Target, an Lsr2 family protein from Mycobacteriaceae: MGKIVTIDYIDDLDGVPIDEKDVDTVEFSYRGEDYTLVLTTKNGAQFNKDIARYIKAAKKAKADEGRPARRPVRTRKAAEAKATPKRKVSARRARKVSGPERNQAIREWARANGHNVSERGRISTEIIAAYEAAN

Starting nanobody, numbered sequentially along the chain: QVQLVESGGGLVQAGGTLKLSCAASGSDFPFHLMAWYRQAPGKQRELVASILSTGTIYYADSVKGRFTISKDNAENTLYLRMNSLKPEDTAVYYCKAYIRLGLGALGYWGQGTQVTVSS

The predicted pose of the binder on its target:
Amino acid sequence: MGKIVTIDYIDDLDGVPIDEKDVDTVEFSYRGEDYTLVLTTKNGAQFNKDIARYIKAAKKAKADEGRPARRPVRTRKAAEAKATPKRKVSARRARKVSGPERNQAIREWARANGHNVSERGRISTEIIAAYEAAN
Amino acid sequence: QVQLVESGGGLVQAGGTLKLSCAASGSDFPFHLMAWYRQAPGKQRELVASILSTGTIYYADSVKGRFTISKDNAENTLYLRMNSLKPEDTAVYYCKAYIRLGLGALGYWGQGTQVTVSS
């Protein structure tokens, strides 16, 4: 019976042997290339600390990406449902609305609360966010 | 087949200096890490010093400031210069070389060279 070859684990940063149960594998991509580090628990924790501010900023940027902007309503449907030339500026309060026709409620709320709402397309992300914050 | 051959051991008085060599051959792949281990009678084998292919060096606390590890890339030879030797340094010294294999490493051992430090 031949000698069985044992797989050892070595920390890639400092060359220290690692017990298999304590191996911390770190995978990351940087400028289009993928990297894998095999680390001690200590060096893995240090890697996390060293990269933390970049990860935090990246997560924040991703979370802010594509903040909800209401998709444009069908242009003819909303105009026909409301008599277009009868729009008047009003001091009326927006009402709470639950249900599927949210865009109309947002526009009515916006006008009642002094916001300019464009009729040429999308309700702005700012207006949607103000509506959601009020409701 | 990877082969590691140590040389340079011997008997030396306390305070003396020795230089160990480890000639490596038989690998088609670069070694990820090369290291010196030692085993004193009745003790477990312990890491003394290592050098990664990146050039990063590790020393055990018991030898810091007294031992120097180095590698000659042209000769594919690992060295250990041991200064200020103490009787506690008496051990068989082993060369070890690692090839990275996936997440792990495949290790190869030399036969060892005896270092005896007399008081």

All structures and outcomes were computed, not measured by experiment.

## Mutant 1

With binder Leu101 to Phe and Leu103 to Tyr in CDR3, engagement was predicted to be roughly preserved, and the baseline stayed. Phe101 reached target Trp109, His115 and Ala130, whereas leucine had no stable partner. Tyr103 kept target Thr25, traded Val38 for Thr36 and hydrogen-bonded to Glu27. The added contacts brought no evident benefit.

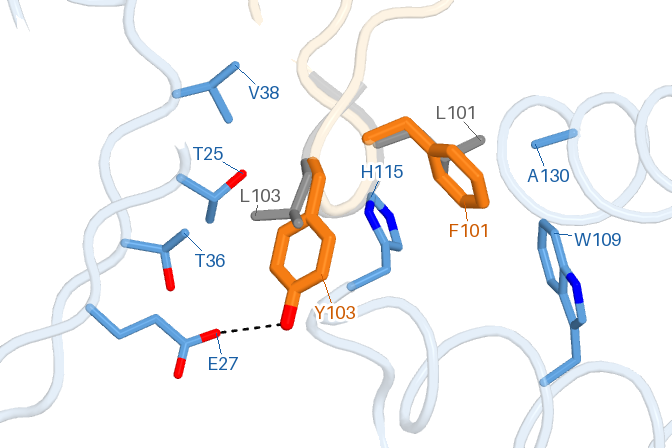
Leu103 to Tyr and Leu101 to Phe near target Glu27 and Trp109, with old side chains gray, new ones orange and target residues blue. Each close-up shows one of several predicted models, with close polar atoms joined by dashes; only those that persist from model to model count as bonds in the text.

## Mutant 2

Our model estimated that binder Ser50 to Thr in CDR2 and Arg100 to Ile in CDR3 diminished binding. No reliable pose emerged. In the baseline, Ser50 grazed target Asp14 and Gly15, and Arg100 formed a salt bridge with target Asp12. Isoleucine cannot pair with that charge, which may have contributed.

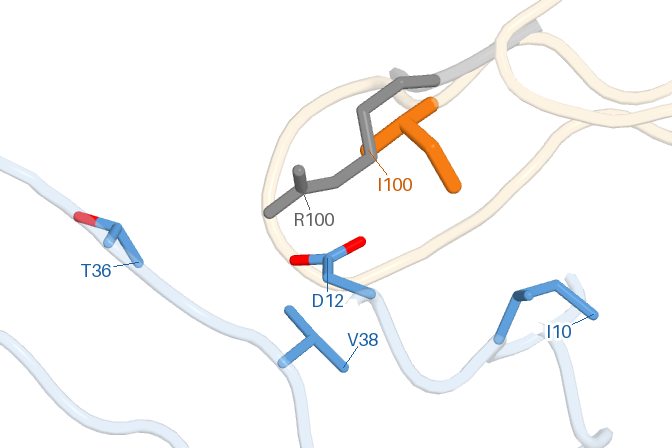
Arg100 to Ile, overlaid on the baseline pose near target Asp12.

## Mutant 3

Following Ala105 to Asn and Gly107 to Pro in CDR3, the binder was expected to bind more tightly. Asn105 kept the backbone pairing with target Asp8, added a hydrogen bond to that residue's backbone and packed against target Ile10. Pro107 brushed target Thr6 and Asp8, where glycine had made no lasting contact, and may have stiffened the loop. Both mutations entered the baseline.

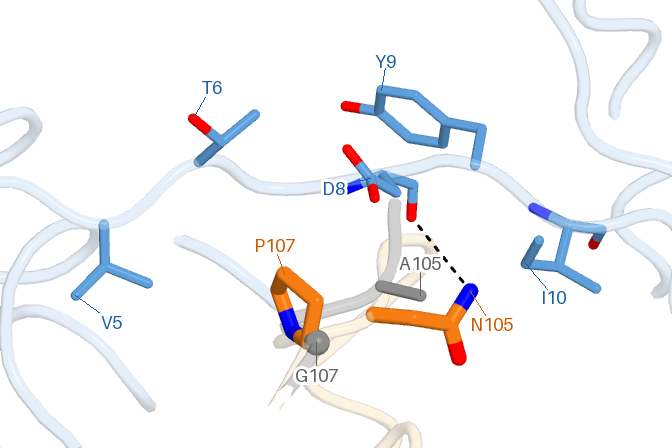
Ala105 to Asn and Gly107 to Pro beside target Thr6, Asp8 and Ile10.

## Mutant 4

The predicted effect of binder Leu52 to Phe in CDR2, with Leu101 to Phe and Leu103 to Phe, was strongly detrimental. Phe52 added target Asp12 to leucine's contacts with Leu13 through Gly15. Phe101 met target Ile7, and Phe103 extended beyond target Val38 to Thr36, Asn113 and Gly114. However, binder His32 lost its hydrogen bond to target Asp12, so accommodating the rings may have disturbed a useful polar contact.

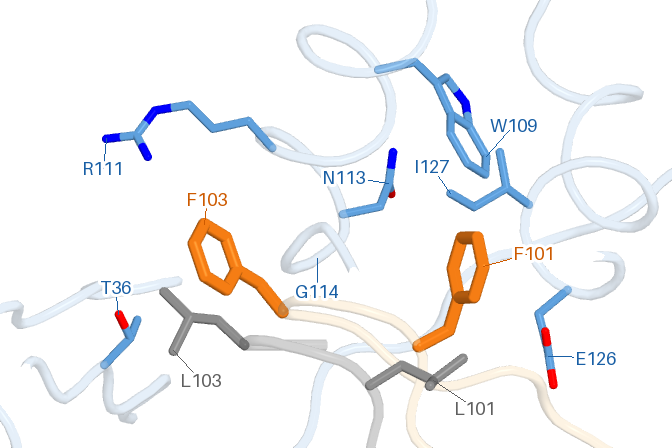
Leu103 to Phe and Leu101 to Phe with target Thr36, Asn113 and Gly114.

## Mutant 5

With binder Leu52 to Arg and Tyr108 to His, engagement was predicted to be severely impaired. The complex could not be placed reliably. Leu52 had rested on target Leu13 through Gly15, while Tyr108 in CDR3 had no regular partner. A long, charged side chain perhaps suited that loop poorly, despite its acidic residues.

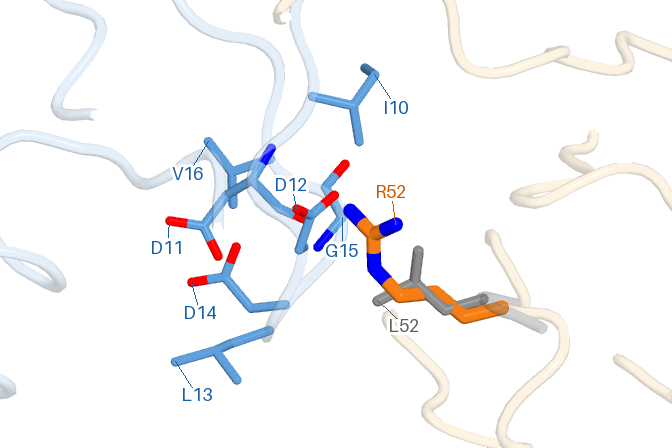
Leu52 to Arg, overlaid on the baseline pose near target Leu13 through Gly15.

## Mutant 6

Our model estimated that binder Gly102 to Ile and Gly104 to Ala greatly diminished binding. Position 102 remained without a stable contact, while Ala104 packed against target Ile7, which glycine had only skimmed. The contacts did not explain the loss; CDR3 may have needed the backbone freedom of glycine.

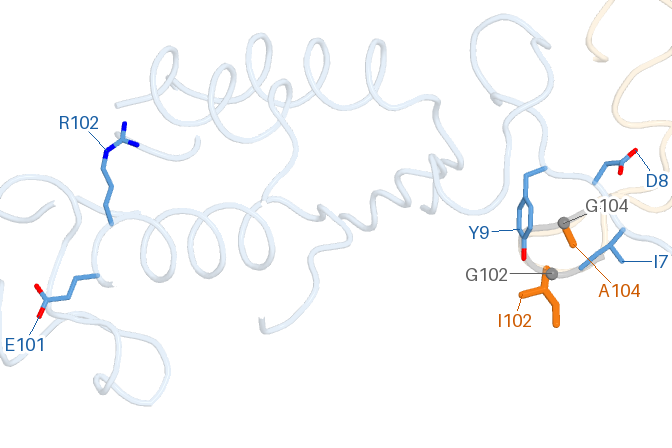
Gly104 to Ala and Gly102 to Ile with target Ile7 through Tyr9.

## Mutant 7

Following Thr56 to Ser in CDR2 and Arg100 to Pro, the binder was expected to bind far less tightly. Ser56 turned a glancing contact into a hydrogen bond to the backbone of target Leu13, but Pro100 gave up the salt bridge to target Asp12. New packing elsewhere, on target Ile10 and Val16, apparently could not compensate.

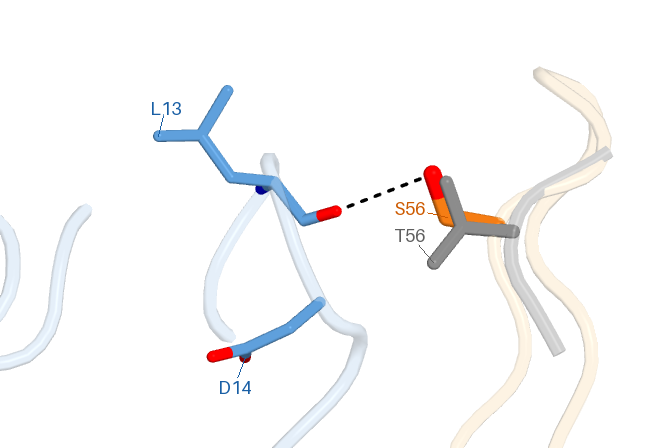
Thr56 to Ser beside target Leu13 and Asp14.

## Mutant 8

The computed effect of binder Thr56 to Val, Tyr58 to Asn and Leu106 to Ile was favorable. In CDR2, Val56 settled against target Asp14, and Asn58 hydrogen-bonded to that residue's backbone, whereas tyrosine had lacked a stable contact. In CDR3, position 106 moved from target Ile7 to Val5. A closer fit around target Asp14 plausibly helped, though no mutation was tested alone. All three were carried forward.

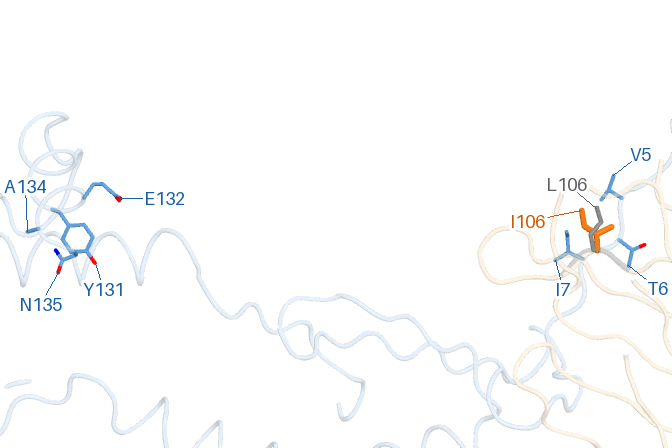
Leu106 to Ile near target Val5 and Ile7.

## Mutant 9

With binder Leu33 to Ala in CDR1 and Ile99 to Leu in CDR3, engagement was predicted to be enhanced, and both joined the baseline. Leu33 had covered target Ile10 and Gly15; alanine only grazed Ile10. Neither residue at 99 made lasting contact.

The smaller residue at 33 may have let its neighbors settle: binder Leu47 reached target Pro17, binder Ser50 hydrogen-bonded to the target Gly15 backbone, and binder Leu52 met target Ile10. In exchange, binder Asn58 and Tyr98 lost hydrogen bonds, and Asn105 lost its packing on target Ile10.

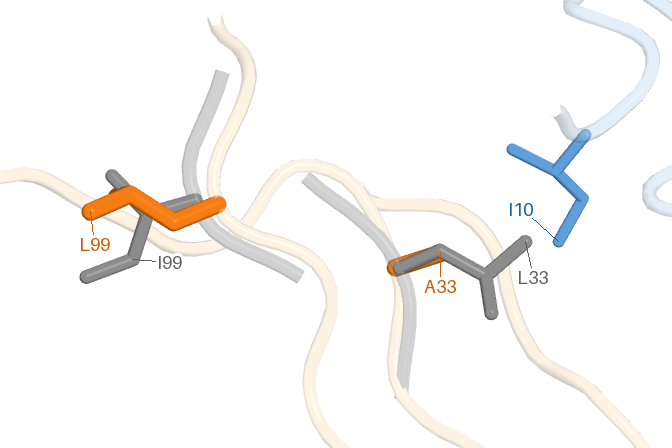
Leu33 to Ala and Ile99 to Leu with target Ile10.

## Mutant 10

Our model estimated that binder Ser50 to Gln and Asn105 to Asp sharply diminished binding. Gln50 still bonded to target Gly15. Asp105 kept the backbone pairing with target Asp8 but lost asparagine's additional hydrogen bond, and its charge may have been unwelcome along this acidic stretch. The pose shifted, separating binder Leu47 from target Pro17 and binder Leu52 from target Ile10 and Asp12.

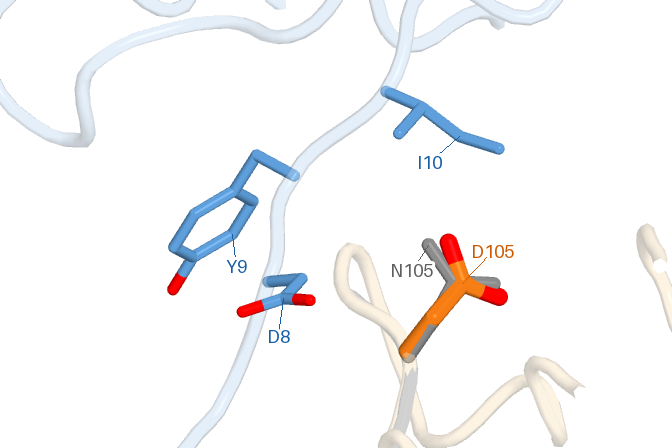
Asn105 to Asp beside target Asp8 through Ile10.

## Mutant 11

Following Ser50 to Asp and Pro107 to Phe, the binder was expected to bind less tightly. Asp50 lay against target Gly15 without serine's hydrogen bond. Phe107 added target Ile7 to proline's contacts with Thr6 and Asp8, but binder Leu52 left target Ile10. The missing bond or a looser CDR3 could have been responsible.

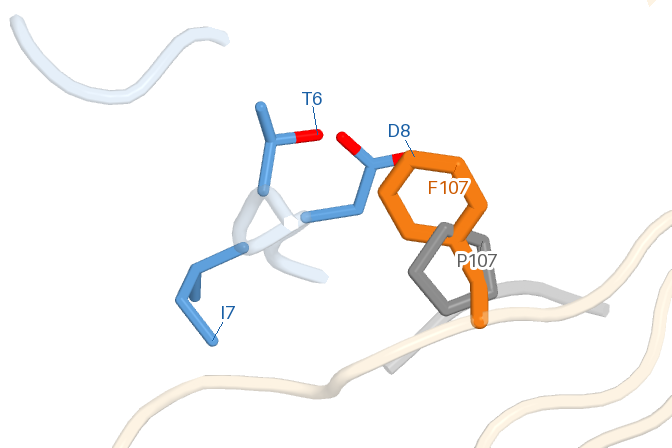
Pro107 to Phe beside target Thr6 through Asp8.

## Mutant 12

The predicted effect of binder Phe29 to Leu and Phe31 to Pro was about neutral. Neither CDR1 position held the target before or after, consistent with that tolerance. The baseline was retained.

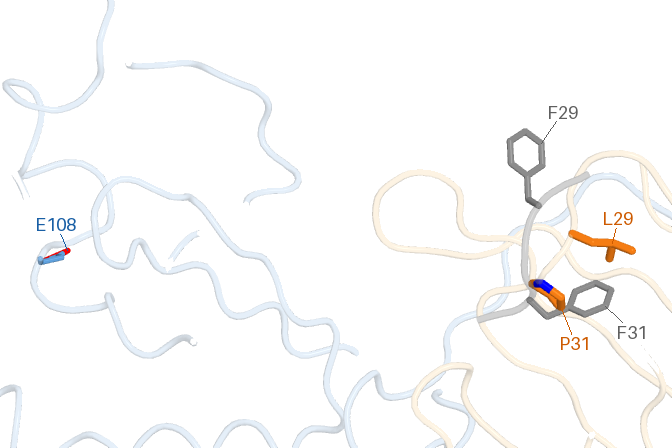
Phe29 to Leu and Phe31 to Pro with target Glu108.

## Mutant 13

With binder Leu52 to Phe, Ile57 to Thr and Tyr98 to Gln, engagement was predicted to be greatly impaired. Phe52 spread onto target Leu13 and Asp14, while Thr57 lost a faint contact with the latter. Gln98 in CDR3 kept target Ile10 and hydrogen-bonded to Asp8. Binder Ser50 switched its bond from target Gly15 to Asp14, and binder Asn105 lost its additional bond, suggesting that the new contacts displaced better ones.

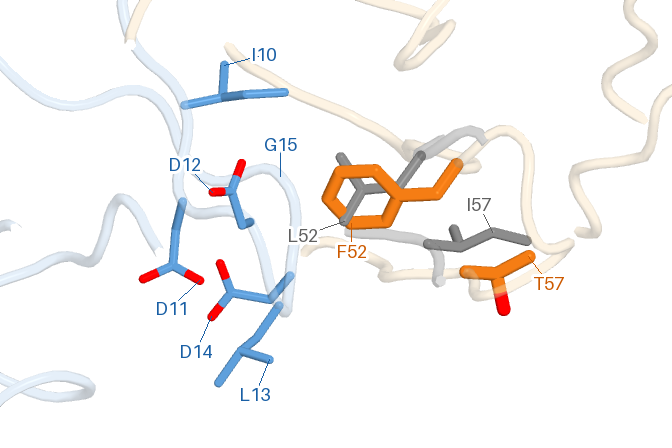
Leu52 to Phe and Ile57 to Thr along target Ile10 through Gly15.

## Mutant 14

Our model estimated that binder Tyr98 to Val and Pro107 to Tyr greatly diminished binding. There was no trustworthy pose to inspect. Valine may have been too short to cover target Ile10 as Tyr98 had, and tyrosine may have fitted poorly where Pro107 had met target Thr6 and Asp8.

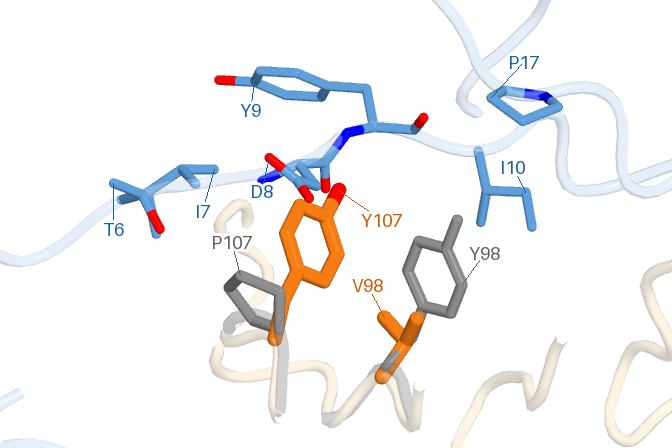
Pro107 to Tyr and Tyr98 to Val, overlaid on the baseline pose near target Thr6, Asp8 and Ile10.

## Mutant 15

Following Leu52 to Ile, Lys96 to Arg and Tyr98 to Lys, the binder was expected to bind much less tightly. Arg96 in CDR3 preserved a salt bridge with target Asp8, and Lys98 added its own. However, Ile52 slipped off target Ile10 and Asp12, binder Leu47 lost target Pro17, and binder Ser50 lost its bond to target Gly15. Extra charge pairing seemingly could not replace that fit.

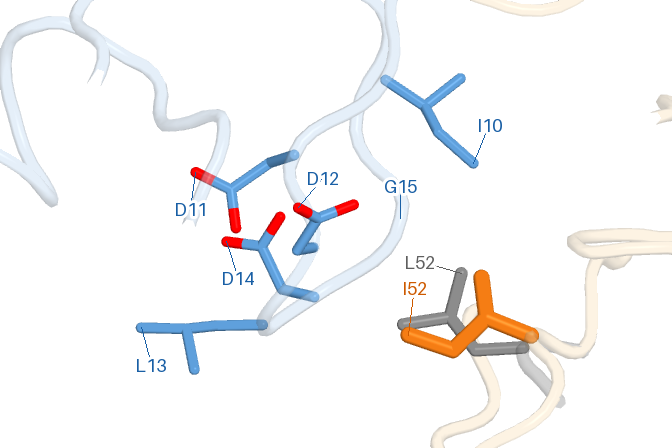
Leu52 to Ile along target Ile10 through Gly15.

## Mutant 16

The modelled effect of binder Ser50 to Met and Asn105 to Lys was strongly detrimental. Met50 exchanged the hydrogen bond to target Gly15 for packing on Ile10 and Pro17, and Lys105 retained only the backbone pairing with target Asp8. The pose moved, perhaps to make room for the longer side chains, and binder His32 and Arg100 lost their bonds to target Asp12.

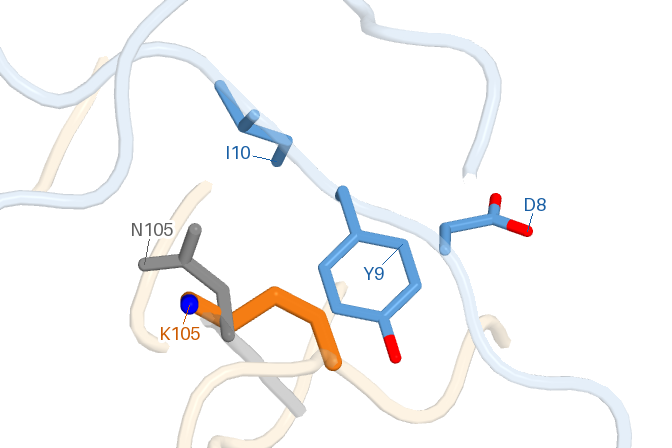
Asn105 to Lys beside target Asp8 through Ile10.

## Mutant 17

With binder Leu52 to Gln, Arg100 to Val and Leu103 to Glu, engagement was predicted to be severely impaired. In a shifted pose, Gln52 traded leucine's packing for a hydrogen bond to the target Asp11 backbone, and Glu103 bonded to target Thr25 but left Val38. Val100 lost the salt bridge to target Asp12. The new polar contacts were apparently poor substitutes.

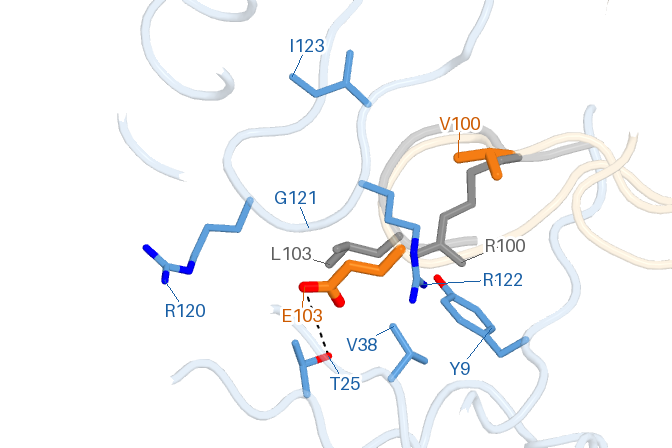
Leu103 to Glu and Arg100 to Val with target Thr25 and Val38.

## Final design

Mutant 9 was the best overall, with predicted binding far better than at the start and a confidently modelled interface. It carried Leu33 to Ala, Thr56 to Val, Tyr58 to Asn, Ile99 to Leu, Ala105 to Asn, Leu106 to Ile and Gly107 to Pro.

Its sequence: QVQLVESGGGLVQAGGTLKLSCAASGSDFPFHAMAWYRQAPGKQRELVASILSTGVINYADSVKGRFTISKDNAENTLYLRMNSLKPEDTAVYYCKAYLRLGLGNIPYWGQGTQVTVSS

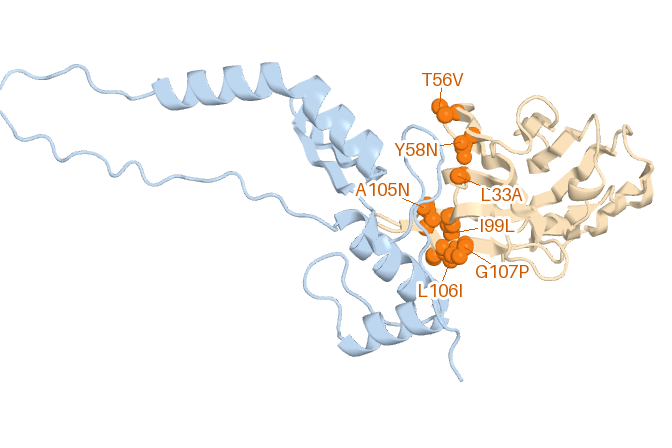
The final complex, with the target pale blue, the binder pale orange and mutated side chains as orange spheres.

The predictions favored a binder fitted closely to the target loop from Thr6 to Pro17, although mutations always came in groups, so individual preferences remain inferences. Target Asp8 and Asp12 were met by positive charges at binder 96 and 100, respectively, with a hydrogen bond from binder His32 to the latter. Compact polar residues, binder Ser50 and Asn105, bonded to the target backbone. Binder Leu52 and Tyr98 covered target Ile10, with a small alanine favored at binder 33, while binder Leu47, Val56, Asn58, Leu103 and Pro107 supplied the surrounding packing.

The predictions disfavored mutants that removed binder Arg100, enlarged Ser50, replaced Leu52 or Tyr98, put a charge at 105 or an aromatic ring at 107, or replaced Gly102 and Gly104 together. They generally favored preserving the fit to this acidic loop over gaining contacts through bulk.